Student: The target is SaV-like, with this sequence: MKAMDLDFDMALAAARLMESEGGSFAGHIARAFYVADSTNRERLLTAFDDLFCKFYRQYRIDQLTKGESK
The starting minibinder is: SRRRRRRRRRRAARLIRNAFVLLDLAEAFSRRKNRNPGMSPRLRERIDEVIEGFLEQVEDMLEELAGLDGAFAELREEAREELEAFRERRRRQ

Predicted complex (target, then binder):
Amino acid sequence: MKAMDLDFDMALAAARLMESEGGSFAGHIARAFYVADSTNRERLLTAFDDLFCKFYRQYRIDQLTKGESK
Amino acid sequence: SRRRRRRRRRRAARLIRNAFVLLDLAEAFSRRKNRNPGMSPRLRERIDEVIEGFLEQVEDMLEELAGLDGAFAELREEAREELEAFRERRRRQ
Repeated sequence: MKAMDLDFDMALAAARLMESEGGSFAGHIARAFYVADSTNRERLLTAFDDLFCKFYRQYRIDQLTKGESK
Repeated sequence: SRRRRRRRRRRAARLIRNAFVLLDLAEAFSRRKNRNPGMSPRLRERIDEVIEGFLEQVEDMLEELAGLDGAFAELREEAREELEAFRERRRRQ
């Protein structure tokens, strides 16, 4: 899966985890994603494809375990 | 109308806040690139493209801002000056 295959809501979910659980630079990428126009969002997804996909996978894991902890 | 003026002012405030955020992020991306000598040439190129894209977006936002609300003229000039200073520093690297 490539980050460009993520729709906006999926990429945003990954970005939120990058900000909350990632390192300092992952947080900068997330903040950039929040304010970027559509062209710059594509540039970010291309440049940091692995990072967005990693944190989207983490998001999916979190969603599947959310009902178990509550 | 008063409602339309409030909307323009709120959009103008968002534009100028986000312009300064993008300028700060351009600096942070540039510093990450410059302080990581092990970074692959491909990633450096992509980061450079992202930085230039941010600066283009700031230019577009400042142009739109000029048409929305004159109360932000001084801040718009500050953002313009920061953009130009960043480009000058970048040319020297």

Tutor: All structures and effects discussed here come from computation, not from experiment.

Student: What does L22Q+I47M do to the binder?

Tutor: It is expected to reduce affinity sharply. Binder Leu22, in helix 1, rests against target Val35, and Ile47, in helix 2, against target Phe48. Both contacts vanish as the binder changes pose. Polar glutamine may suit a valine surface poorly, though either edit could be responsible. The starting design remains the reference.

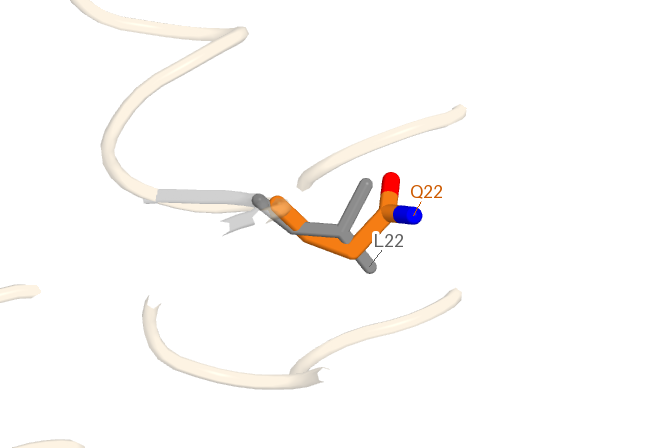
L22Q, with the old binder laid onto the new pose and no target residue near enough to draw; close-ups show old side chains in gray, new ones in orange and target residues in blue. In every panel, a dashed line is a polar contact in that particular model; a bond that most other predictions lack is treated as absent in the text.

Student: What about L43F+E56A, both in helix 2?

Tutor: Lower affinity is expected. Binder Phe43 leans on target Phe48, which leucine only grazed, while Ala56 gives up a faint contact with target Arg43. Elsewhere, binder Phe29 loses target Leu44, and binder Arg46 loses its packing against target Thr46. The larger ring may disturb its neighbours.

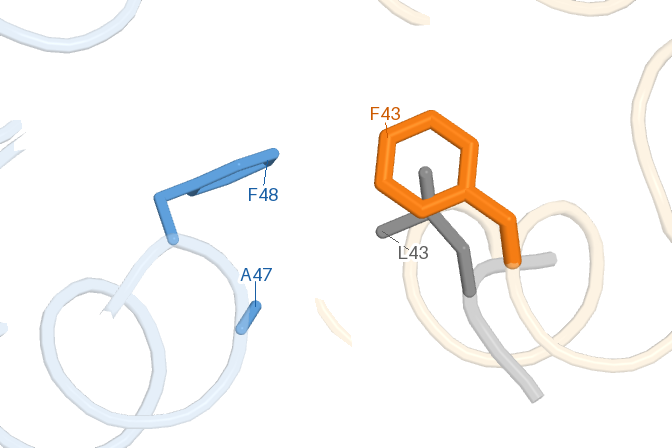
L43F beside target Ala47 and Phe48.

Student: And L25Y+Q57E?

Tutor: This pair is also expected to reduce affinity. Binder Leu25 lies against target His28, Arg31 and Ala32. Binder Gln57 hydrogen-bonds to target Asn40 and to the backbone of target Val35 and Asp37. In the altered pose, neither replacement holds a contact. Tyrosine may be too bulky, and glutamate lacks the amide's hydrogen-bond donor.

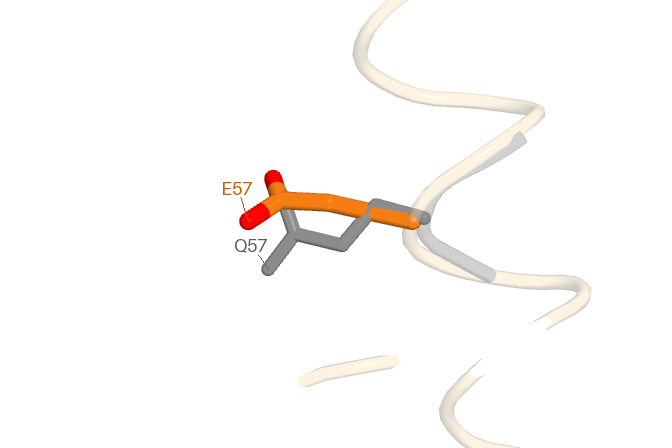
Q57E, with the old binder laid onto the new pose and no target residue in range.

Student: How does G53V+F54M fare?

Tutor: A large drop in affinity is expected. The backbone of binder Gly53 hydrogen-bonds to target Asn40, and binder Phe54 covers target Ala32 and Leu44. The pose changes and these contacts go. Glycine allows a close approach, which branched valine may obstruct.

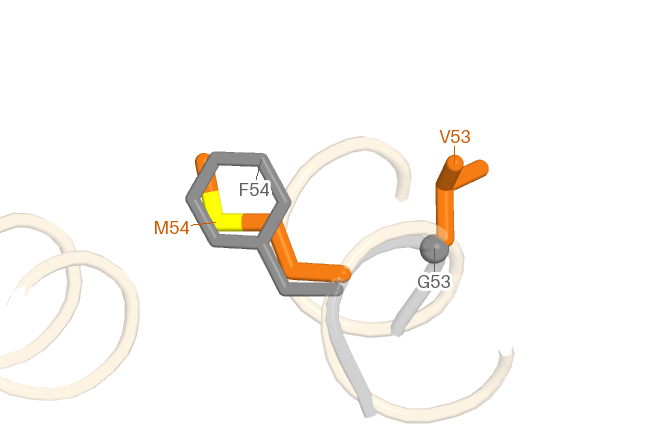
G53V and F54M, with the old binder laid onto the new pose and no target residue nearby.

Student: What happens with F54T+Q57H?

Tutor: It is expected to reduce affinity. The binder sits differently, with neither new residue engaging the target. Threonine offers less nonpolar surface than phenylalanine, and histidine may not reproduce glutamine's hydrogen bonds, but their effects cannot be separated.

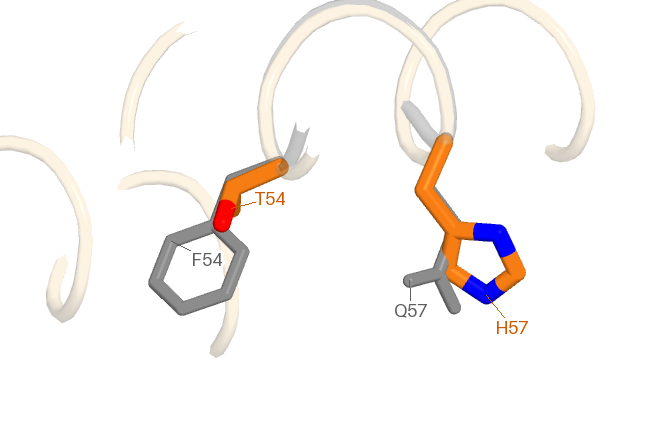
F54T and Q57H, with the old binder laid onto the new pose and no target residue close by.

Student: And N18D+G53A?

Tutor: Affinity is expected to fall steeply. Binder Asn18 touches target Val35 in the reference, but this variant has no reliable predicted placement, so its contacts are unknown. A charge beside valine could be costly, as could even a methyl group at binder position 53.

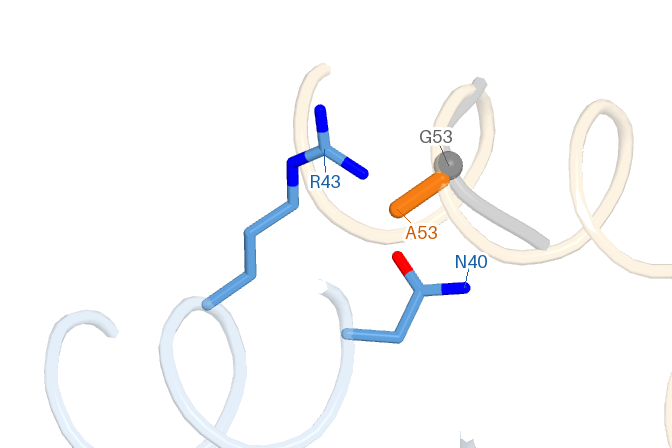
G53A near target Asn40 and Arg43, with the variant laid onto the earlier pose.

Student: What does L25T+R32E do?

Tutor: It is expected to enhance affinity, and becomes the reference. Binder Thr25 keeps target His28 and Ala32 but releases Arg31, while binder Glu32 touches target Phe25, as arginine did. Binder Val21 gains target Arg31 and binder Leu22 gains target Ala32, although binder Phe29 loses target His28. A smaller residue at 25 may let helix 1 settle closer, but the charge reversal could also contribute.

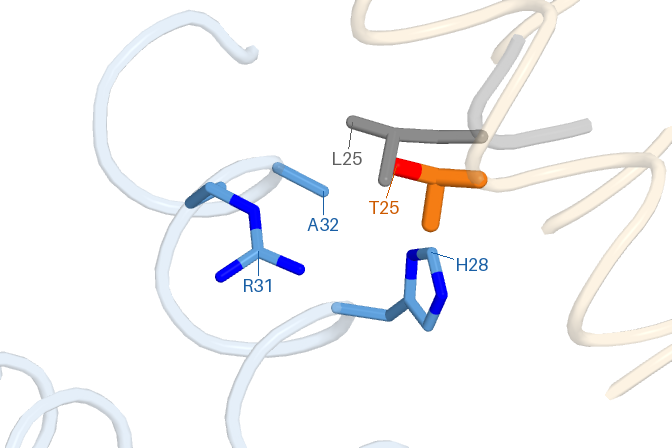
L25T with target His28, Arg31 and Ala32.

Student: What about E49N+L55H?

Tutor: Expected affinity is essentially unchanged, so the reference stays. Binder position 49 only brushes target Arg43 with either side chain, and position 55 stays clear of the target.

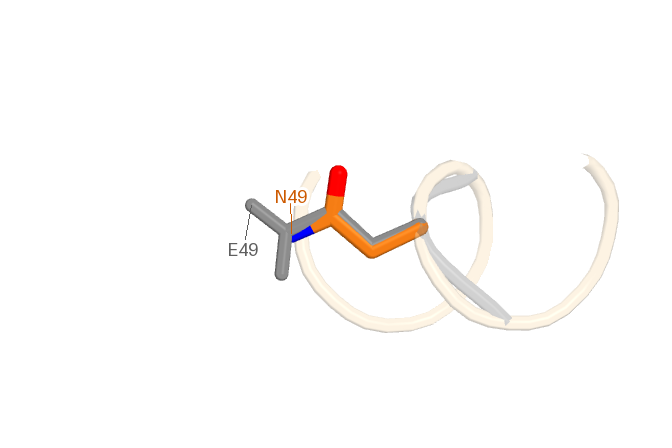
E49N, with no target residue near enough to draw.

Student: And V21I+T25A?

Tutor: Together they are expected to enhance affinity, and both are carried forward. Binder Ile21 meets target Arg31 and Val35, as valine did, while binder Ala25 only skims target His28 and Ala32. No new contact explains the gain. Alanine favors helices more than threonine does and takes less room, either of which might help.

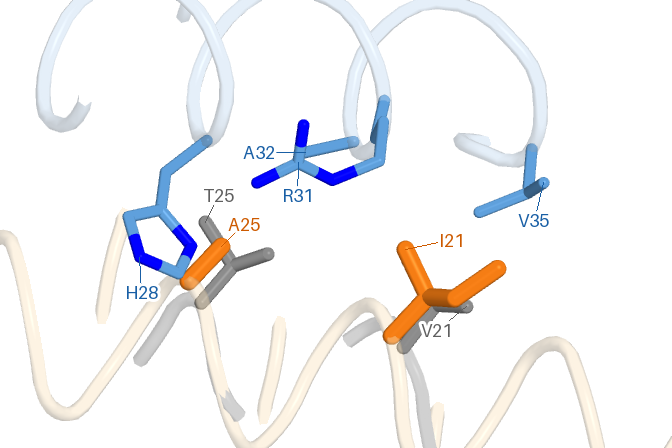
V21I and T25A with target His28, Arg31, Ala32 and Val35.

Student: How does E32D+L43M compare with that reference?

Tutor: No real change in affinity is expected. Binder Asp32 still reaches target Phe25, and binder Met43 presses more fully against target Ala47. That gain may be offset, as binder Ile47 loses target Phe48 and binder Arg46 loses its hydrogen bond to the backbone of target Thr46. Neither edit is kept.

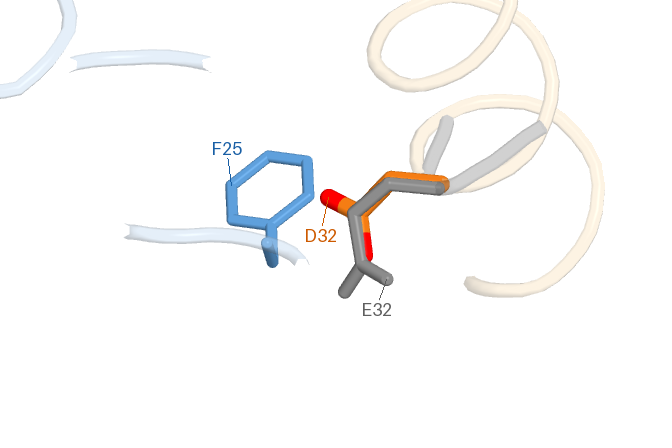
E32D beside target Phe25.

Student: What about F54L+E63A?

Tutor: Affinity is expected to hold about level, leaving the reference in place. Binder Leu54 keeps phenylalanine's contact with target Asn40 but loses Ala32 and Leu44, and binder Arg46 again drops its hydrogen bond. Binder position 63 touches nothing either way. The ring at 54 appears dispensable, despite those losses.

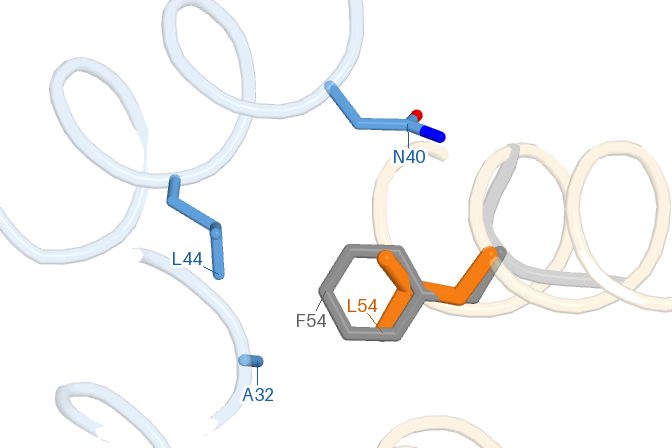
F54L with target Ala32, Asn40 and Leu44.

Student: And L22V+L43F?

Tutor: This variant is expected to reduce affinity. Binder Leu22 spans target Ala32 and Val35, whereas the shorter valine just grazes Val35, and binder Ile21 loses that residue too. New contacts, from binder Phe43 to target Phe48 and binder Phe54 to target Ala36, apparently fail to compensate. L43F also appeared in an earlier setback, so it may share the blame.

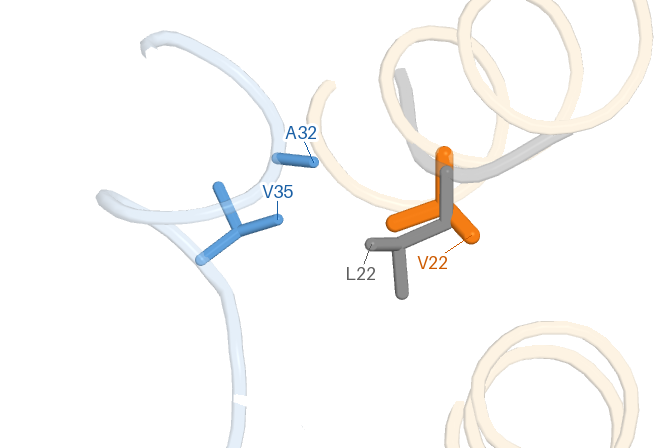
L22V with target Ala32 and Val35.

Student: What does A19S+E49N do?

Tutor: It leaves expected affinity much the same and is not adopted. Binder position 19 makes no lasting contact before or after, and binder Asn49 remains at the fringe of target Arg43.

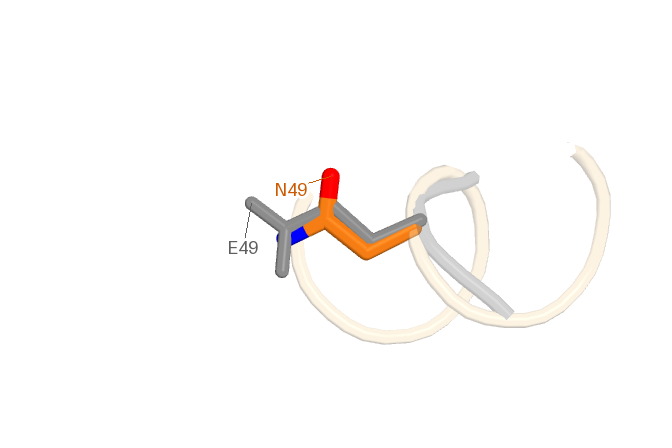
E49N, with no target residue in range.

Student: And L22Y+Q57H?

Tutor: The pair is expected to reduce affinity greatly. Binder Tyr22 trades target Ala32 for Ala36, keeps Val35 and hydrogen-bonds to target Asn40. Binder His57 merely rests against target Asp37, with all of glutamine's hydrogen bonds gone. Tyrosine's new bond seems a poor exchange for that network.

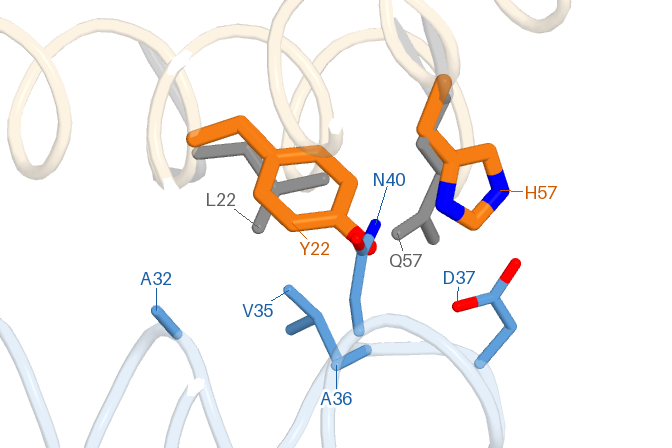
L22Y and Q57H with target Ala32, Val35, Ala36, Asp37 and Asn40.

Student: What about A28D+Q57L?

Tutor: Much lower affinity is expected, and the binder cannot be placed with confidence. In the reference, binder Ala28 sits against target His28, where aspartate might fit poorly. Leucine's side chain cannot form the hydrogen bonds of binder Gln57. Both explanations are tentative.

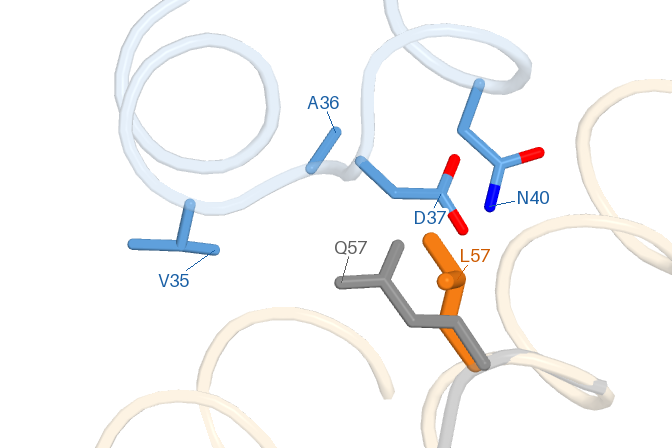
Q57L near target Val35, Ala36, Asp37 and Asn40, with the variant laid onto the earlier pose.

Student: How does I21V+R46K fare?

Tutor: Little or no shift in affinity is expected, so the reference stands. Binder Val21 retains target Arg31 and Val35. Binder Lys46 still lies along target Thr46 and Ala47, without arginine's hydrogen bond. Since restoring valine seems harmless, T25A probably supplied the earlier gain, though R46K clouds the comparison.

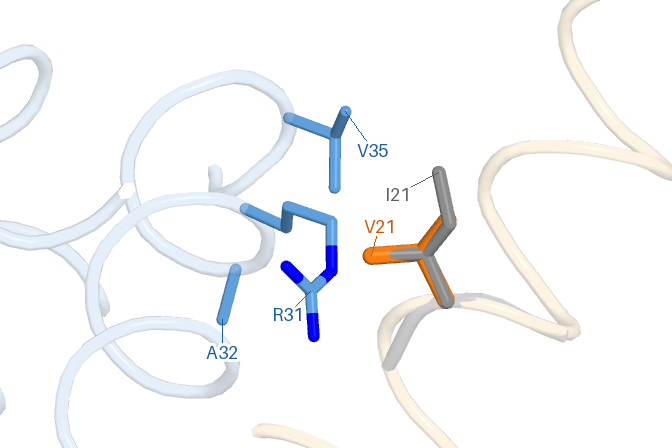
I21V with target Arg31, Ala32 and Val35.

Student: And L43V+G53T?

Tutor: These edits are expected to reduce affinity substantially. Binder Thr53 keeps the backbone bond to target Asn40, adds a side-chain bond to it and touches target Arg43, which also forms a salt bridge with binder Glu49. However, binder Val43 loses its light contact with target Ala47, binder Val50 loses target Leu44, and binder Arg46 loses its hydrogen bond. Threonine may wedge helix 2 away from its nonpolar contacts.

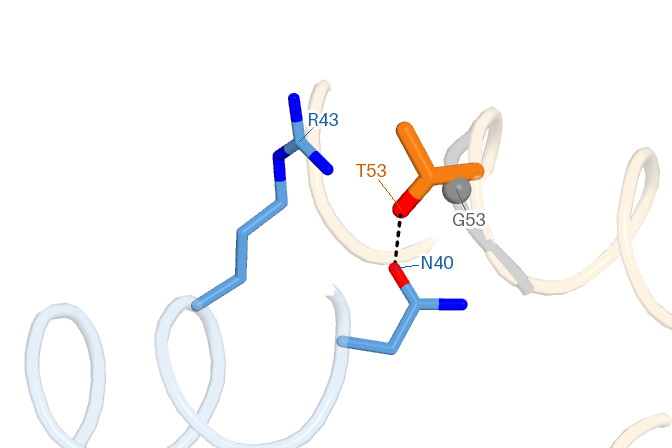
G53T with target Asn40 and Arg43.

Student: What happens with I21M+A25N?

Tutor: A major loss of affinity is expected. Binder Met21 preserves the contacts with target Arg31 and Val35, and binder Asn25 sits against target His28 and Ala32, hydrogen-bonding to the histidine. Yet binder Leu22 loses target Ala32, and binder Phe29 loses target Phe48. Added bulk at 25 may prop helix 1 away.

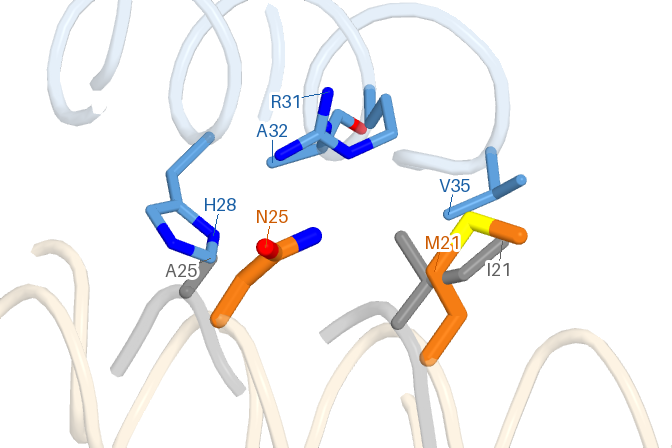
I21M and A25N with target His28, Arg31, Ala32 and Val35.

Student: And E32I+Q57I?

Tutor: It is expected to reduce affinity markedly. The binder takes another pose, with Ile32 away from target Phe25 and Ile57 making none of glutamine's contacts. Losing those hydrogen bonds is a plausible cause, though E32I may contribute.

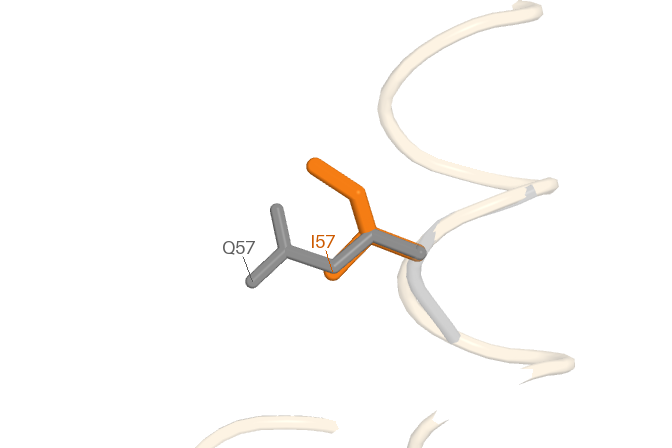
Q57I, with the old binder laid onto the new pose and no target residue nearby.

Student: Which design comes out best overall?

Tutor: The one carrying V21I+L25A+R32E relative to the start. It is expected to enhance affinity greatly, and its predicted interface is confident. Its sequence is: SRRRRRRRRRRAARLIRNAFILLDAAEAFSREKNRNPGMSPRLRERIDEVIEGFLEQVEDMLEELAGLDGAFAELREEAREELEAFRERRRRQ

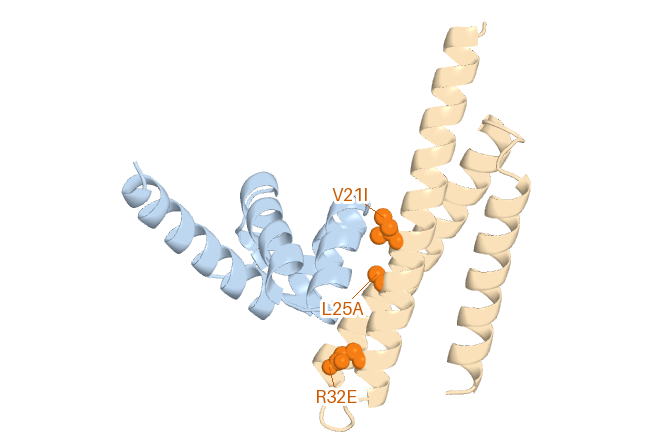
The final complex, with the target pale blue, the binder pale orange and side chains that differ from the start as orange spheres.

Student: So what does this target want from a binder?

Tutor: The predictions favor nonpolar packing from both helices. Binder Phe29 is central, meeting target Phe25, His28, Ile29, Leu44 and Phe48. Binder Leu22 and isoleucine or valine at 21 cover target Val35, while binder Ile47, Val50 and Phe54 line the target's Phe48 and Leu44. Leucine also seems acceptable at binder position 54, as do lysine at 46 and either acidic residue at 32.

They also favor small residues where the helices approach the target, namely alanine at binder position 25 and glycine at 53, plus Gln57 to hydrogen-bond with target Asn40 and the backbone around its Ala36–Asp37 loop. Every variant replacing binder Leu22, Gly53 or Gln57 is expected to reduce affinity, although each carries a second edit. The predictions argue against those replacements, against phenylalanine at binder position 43, and against gaining a hydrogen bond at the cost of nearby packing.